Designing a minibinder against MJ1618

The target is MJ1618, an uncharacterized protein from Methanocaldococcus jannaschii: MITMKIIKTEYDKIKPYITKDGSIIRELLHPNIYKGVKQSLAEAIVPVGSKTLLHKHYTSEEIYYILEGRGLMTLDNEKFEVKKGDTIYIPPKTPHKIENIGNVPLKILCCSYPPYSHEDTEILE

The starting binder has 66 residues: MVERLEVKKRKKNWAEVIVDFEGERYRVFIRAKEIEKVMKEKGVSDEEALKRLSEERIKTYGGQLV

Structure prediction before any mutation:
């Protein structure tokens, strides 16, 4: 009999940290803690009046899903607004940043494949 | 209180430091503008600004254990 290992994380038990791009990150699921997962999922928060630094990932693609707030996204040479419910695909090696242009914290769900790493992430500005 | 601090990387816009705090070892990222602001406002050295900011990050956000 093969028993599946159940991996569930609880938001309130995950401590946030400020990552290289300056956003507040909760790593909701990452293989460094739960070996075997092939992706990572994080919540990024950009406070009111703040923005991330411009950056890229050498190997990882990313999906941003906007959970709350309004942002001004830079993706390669394009700038566009994003809002709750929007999904943005970020290819590997693509410079990007996001600025909170709203009056509430900008909350973003970030899915990365391969999983996010600091070593794969280059700050460009 | 920060027991030990090592600057892992110092770039134009950010720094990565490894900090020993209360028996644990943390990785902390700090924007260069925050370092400059603390140095100017508090009249402290770069190293002291890094120590203060690292402690604040760990206490506020729990930090990232290494």
């Amino acid at each position: 009999m093969i028993t599946m290992k159940i991996i569930k994380t609880e938001y309130d038990k995950i401590k946030p940290y400020i990552t290289k791009d300056g956003s507040i990150i909760r790593e909701l699921l990452h293989p460094n803690i739960y070996k075997g997962v092939k992706q990572s999922l994080a919540e990024a928060i950009v406070p009111v009046g703040s923005k991330t630094l411009l950056h890229k990932h050498y190997t990882s693609e990313e999906i941003y899903y906007i959970l709350e707030g309004r942002g001004l996204m830079t993706l390669d040479n394009e700038k566009f607004e994003v809002k709750k419910g929007d999904t943005i695909y970020i290819p590997p090696k693509t410079p990007h940043k996001i600025e909170n242009i709203g009056n509430v914290p900008l909350k973003i769900l970030c899915c990365s494949y391969p999983p996010y790493s600091h070593e794969d992430t280059e700050i460009l500005e | 209180m920060v027991e030990r601090l090592e600057v892992k990387k110092r770039k134009k816009n950010w720094a990565e430091v490894i900090v020993d705090f209360e028996g644990e070892r943390y990785r902390v990222f700090i924007r260069a503008k925050e370092i400059e602001k603390v140095m100017k406002e508090k009249g402290v050295s770069d190293e002291e600004a890094l120590k203060r900011l690292s402690e604040e990050r760990i206490k506020t956000y729990g930090g990232q254990l290494v």

The site centres on the target's stretch from Pro16 to Ile24, together with Lys51 and Leu53 in a loop, His118 in a helix, and Ile123 and Glu125 at the chain's end. The binder meets it with a sheet carrying Trp14, Arg27, Phe29 and Arg31, a helix carrying Arg57 and Tyr61, and loop residues including Asn13 and Gln64. All structures and outcomes here are computed, with no experiment behind them. Each mutant is made from, and compared with, the best design so far, called the baseline.

Trp14Tyr, in the binder's second strand, is expected to leave affinity about the same. Either ring lies against the target's Lys20 and Ile123, so the smaller aromatic seems sufficient. Elsewhere, the binder's Arg27 trades its hydrogen bond to the target's His118 for a salt bridge to the neighbouring Glu119. Trp14 stays.

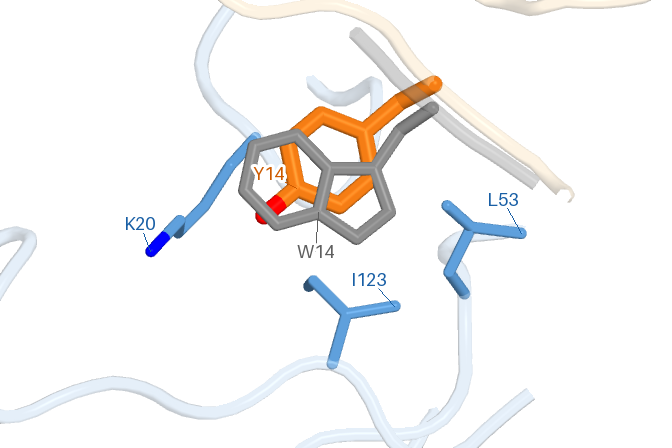
Trp14Tyr, with the old side chain in gray, the new one in orange, and target residues Lys20, Leu53 and Ile123 in blue. The close-ups each come from a single predicted structure, whose polar contacts are dashed; only those that persist from model to model count as bonds in the text.

Gln64Glu, in the loop after the binder's second helix, is predicted to enhance affinity slightly. Glutamine hydrogen bonds to the target's Tyr17 and His118. Glutamate keeps only the bond to His118 but rests against both rings, and a carboxylate may be the better partner for the histidine. Glu64 joins the baseline.

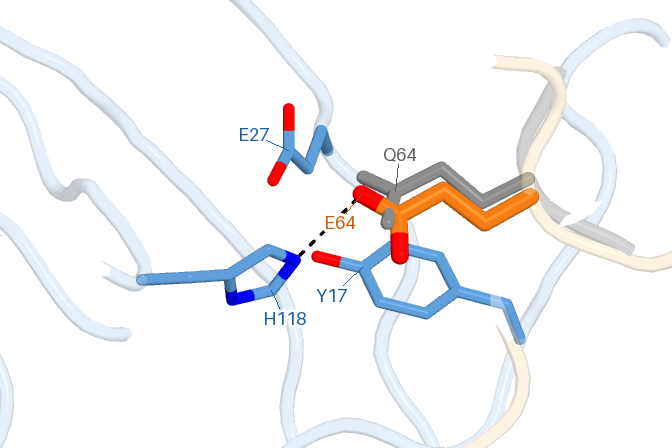
Gln64Glu beside the target's Tyr17, Glu27 and His118.

When Trp14Tyr is introduced into this new baseline, predicted binding holds steady. Here the tryptophan also reaches the target's Leu53, while tyrosine keeps just Lys20 and Ile123. A backbone hydrogen bond appears between the binder's Gly63 and the target's Pro16, but the swap is not kept.

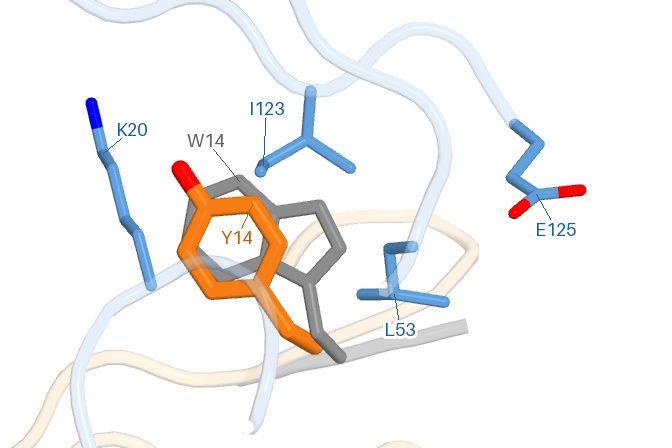
Trp14Tyr with the target's Lys20, Leu53, Ile123 and Glu125.

Introducing Arg57His into the binder's second helix increases its computed affinity. Both side chains lean on the target's Ile18, so the contacts do not explain the gain. Perhaps a compact, mostly neutral ring suits that hydrophobic neighbour better than a long, charged chain. His57 is carried forward.

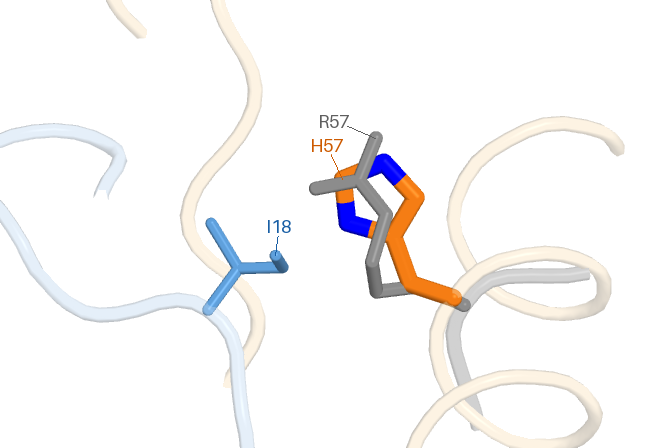
Arg57His next to the target's Ile18.

Phe29Asp, in the binder's third strand, is expected to lower affinity sharply. The phenyl ring sits among the target's Thr19, Lys20 and His118, and with aspartate the binder can no longer be placed reliably. A short, charged side chain probably leaves that space unfilled and is costly to bury. Phe29 stays.

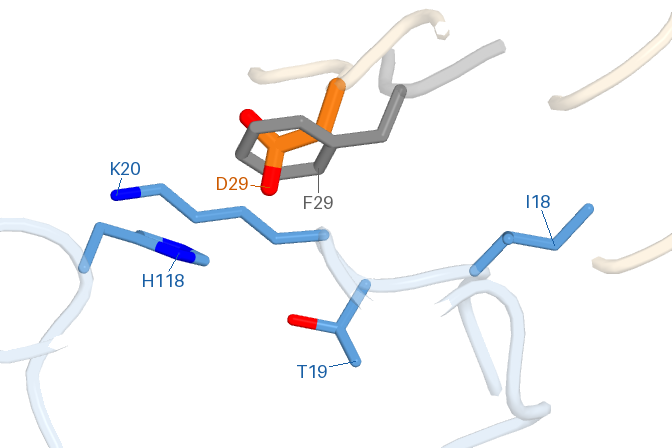
Phe29Asp among the target's Ile18, Thr19, Lys20 and His118.

Gly63Met, compared with the baseline, is predicted to reduce affinity greatly. This binder loop glycine makes a main-chain hydrogen bond with the backbone of the target's Pro16, whereas the mutant has no convincing bound arrangement. The close approach may need glycine's small size or its unusual backbone angles. Gly63 is retained.

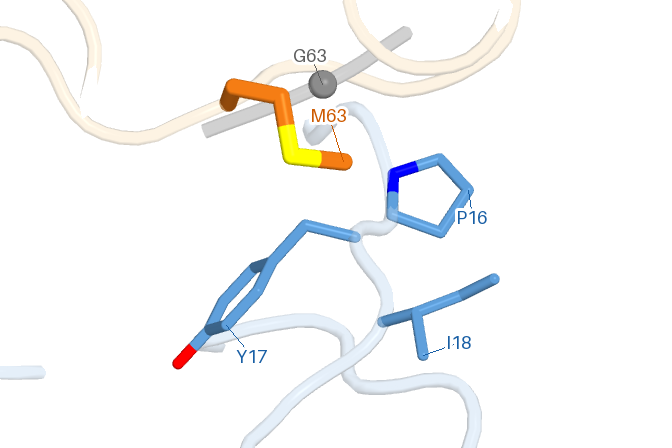
Gly63Met alongside the target's Pro16, Tyr17 and Ile18.

When Lys9Tyr is introduced into the binder's first strand, modelled binding hardly changes. The swap removes a positive charge near the target's Lys20, but tyrosine finds no lasting contact, and the binder's Glu64 no longer nestles against the target's His118. Either the repulsion is mild or its relief is offset. Lys9 stays.

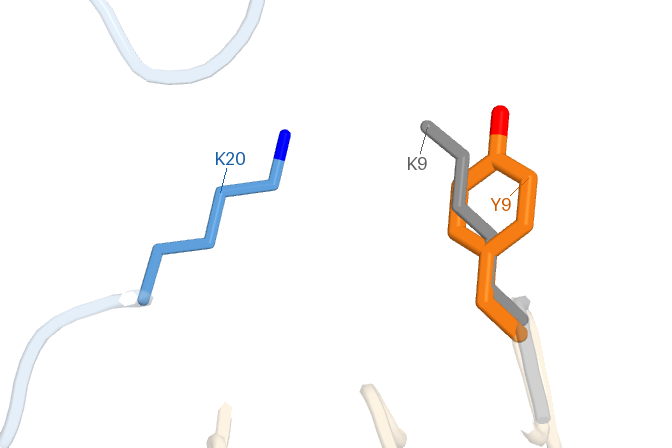
Lys9Tyr and the target's Lys20.

Introducing Arg31Lys into the binder's third strand decreases its predicted affinity. Both residues hydrogen bond to the backbone of the target's Lys51, but lysine touches the target's Gly22 in place of Leu53. The binder's Glu64 also loses its close fit against the target's His118. Since the charge is unchanged, arginine's reach and flat guanidinium probably matter, and Arg31 stays.

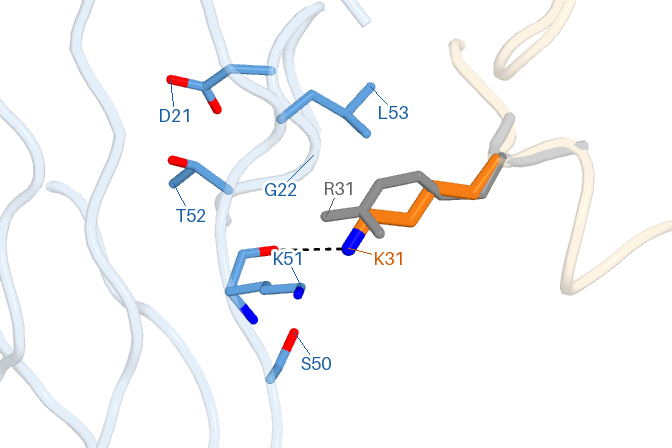
Arg31Lys with the target's Asp21, Gly22, Lys51 and Leu53.

Glu64Gln, restoring the binder's original loop residue, is expected to lower affinity. The amide still touches the target's Tyr17 and hydrogen bonds to His118, but lacks the charge and no longer lies against the histidine. Contact with the target's Leu53 also passes from the binder's Arg31 to its Asn13. The direction agrees with the earlier swap, and Glu64 stays.

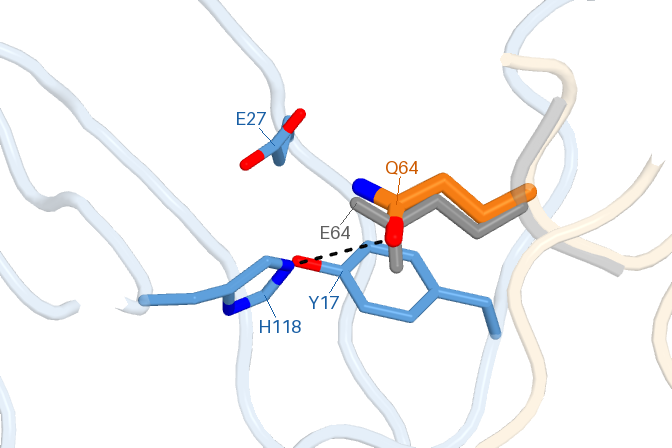
Glu64Gln near the target's Tyr17, Glu27 and His118.

Glu64Leu is predicted to reduce affinity relative to the baseline. Leucine touches the target's Tyr17 and His118, but its side chain cannot hydrogen bond, which is a likely cause. The binder gains a contact from Asn13 to the target's Leu53 and a salt bridge from Arg27 to the target's Glu119, apparently without making up the difference. The swap is dropped.

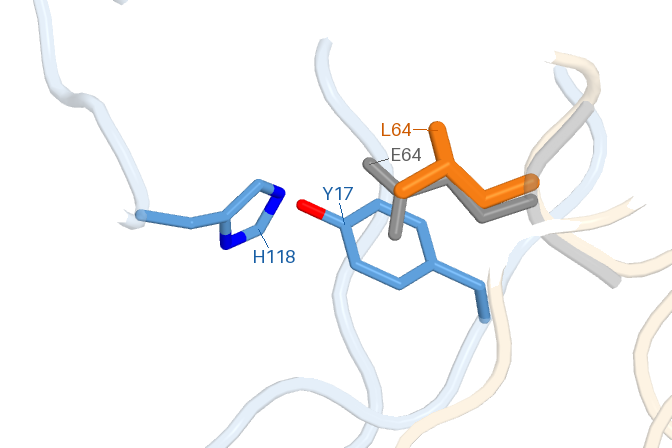
Glu64Leu with the target's Tyr17 and His118.

When Glu64Met goes into the baseline, computed binding declines. Methionine is more flexible than leucine but behaves alike, touching the same target rings and bringing the same gains at the binder's Asn13 and Arg27. The hydrogen bond is again missing, which suggests that nonpolar contact is not enough. Glu64 remains.

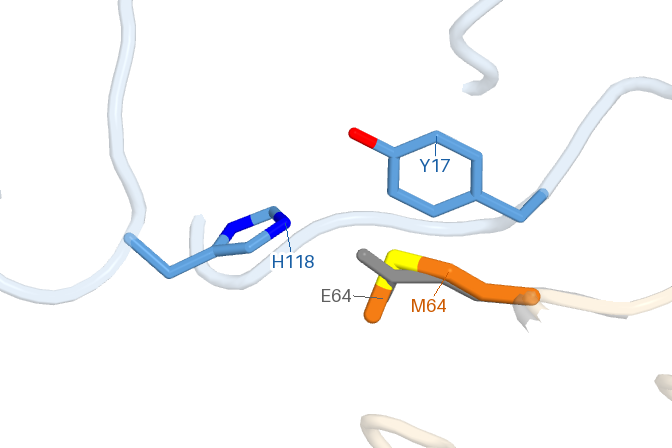
Glu64Met with the target's Tyr17 and His118.

Introducing Trp14Tyr, now with His57 in the binder, leaves predicted affinity essentially unchanged. Tyrosine keeps the target's Lys20 and Ile123 and gives up Leu53, which the binder's Asn13 picks up. The binder's Glu64 also comes near the like charge of the target's Glu27. The baseline stands.

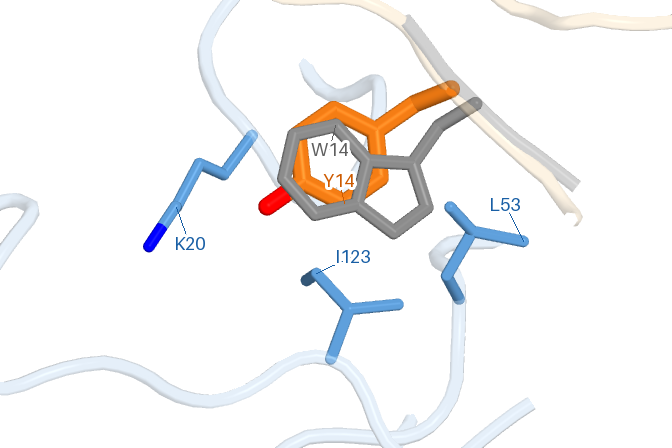
Trp14Tyr beside the target's Lys20, Leu53 and Ile123.

Asp20Glu, His57Tyr and Glu64Gln together in the binder are expected to leave affinity roughly intact. Position 20, in the second strand, makes no persistent target contact either way. Tyr57 meets the target's Ile18 as histidine does, while Gln64 keeps its hydrogen bond to the target's His118 but no longer rests against it. The binder's Asn13 reaches the target's Leu53, and its Arg27 pairs with the target's Glu119. Because Glu64Gln alone is unfavorable, something here may compensate, but neither companion swap is isolated. None is kept.

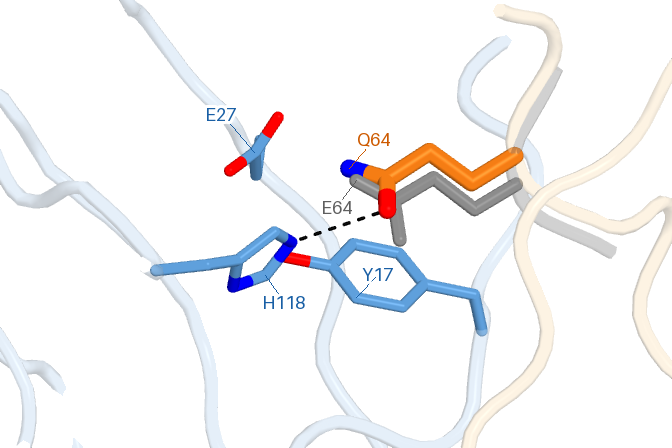
The Glu64Gln swap of this mutant, with the target's Tyr17, Glu27 and His118.

Arg27Met, in the binder's third strand, is predicted to reduce affinity. Arginine lies along the target's His118 and hydrogen bonds to it, whereas methionine only grazes it. The binder's Arg31 also loses the target's Leu53. A long side chain with a polar tip seems to suit this spot, and Arg27 stays.

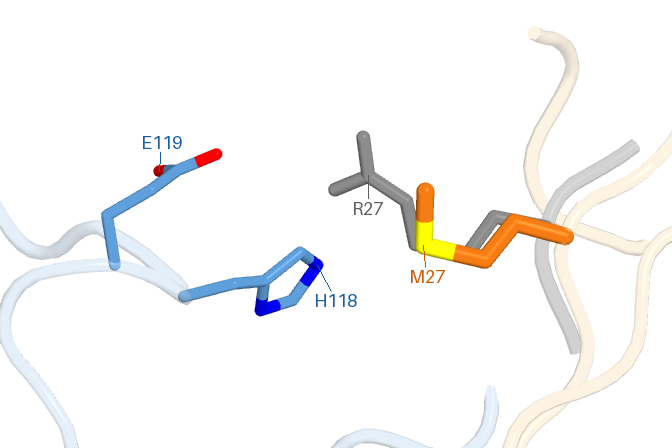
Arg27Met near the target's His118 and Glu119.

When Glu64Tyr is introduced into the binder's loop, modelled binding weakens. The ring contacts the target's Tyr17 and His118, but its hydroxyl does not replace glutamate's hydrogen bond, plausibly because it is held in a different place. A salt bridge from the binder's Arg27 to the target's Glu119 again fails to compensate. Glu64 is retained.

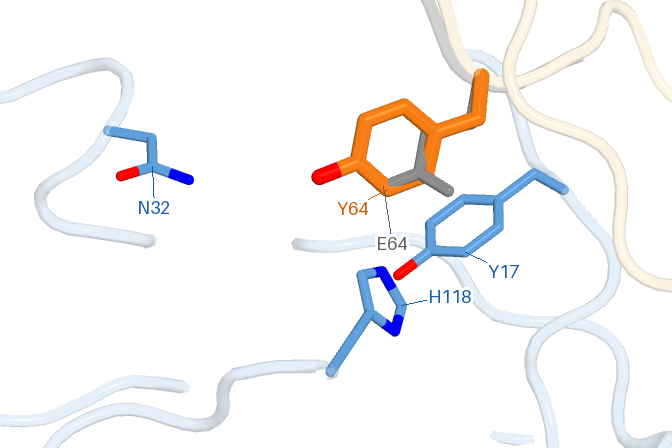
Glu64Tyr with the target's Tyr17, Asn32 and His118.

Introducing Trp14Tyr, Ile30Met and Leu53Ile together into the binder increases its predicted affinity. Tyr14 again keeps the target's Lys20 and Ile123 and leaves the target's Leu53 to the binder's Asn13. Binder positions 30, in the third strand, and 53, in the second helix, have no consistent target contact before or after, so the contacts do not explain the gain. Since Trp14Tyr alone is neutral, the other swaps may adjust the binder's own fold, singly or in combination with it. All three are kept.

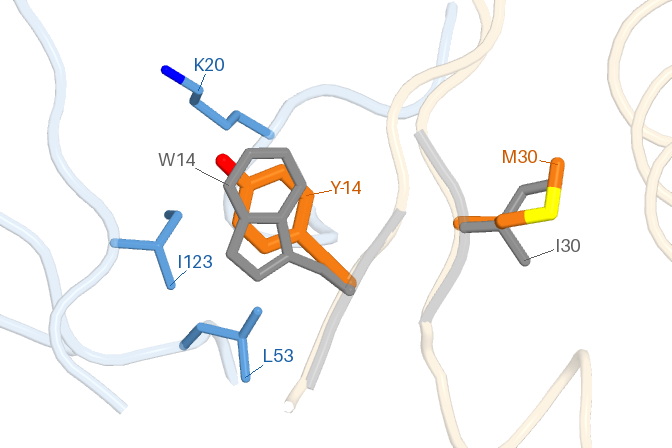
Trp14Tyr and Ile30Met, with the target's Lys20, Leu53 and Ile123.

The best design overall carries Trp14Tyr, Ile30Met, Leu53Ile, Arg57His and Gln64Glu: MVERLEVKKRKKNYAEVIVDFEGERYRVFMRAKEIEKVMKEKGVSDEEALKRISEEHIKTYGGELV

It is predicted to bind far better than the starting design, although confidence in its modelled interface is only moderate.

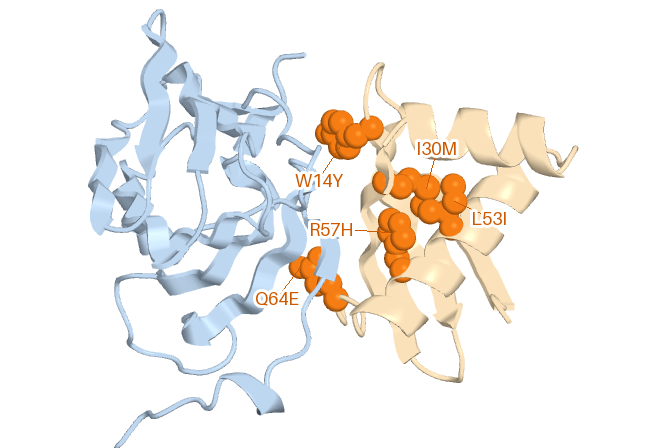
The final complex, with the target in pale blue, the binder in pale orange, and side chains that differ from the start as orange spheres.

For this target, the predictions favor a binder with phenylalanine at 29, against the target's Thr19, Lys20 and His118, and glycine at 63, bonded to the backbone of the target's Pro16. They favor flanking the target's His118 with arginine at 27 and a hydrogen-bonding glutamate at 64, and reaching the target's Lys51 and Leu53 with arginine at 31. The target's Ile18 is covered by the binder's Tyr61, which is never varied, and by position 57, where histidine does better than arginine. Tryptophan or tyrosine serves at binder position 14, and lysine or tyrosine at 9, while the binder's Met30 and Ile53 are supported only as a set with Tyr14. The binder swaps the predictions penalize most are aspartate at 29 and methionine at 63, followed by methionine at 27, lysine at 31, and a lone change to an uncharged side chain at 64.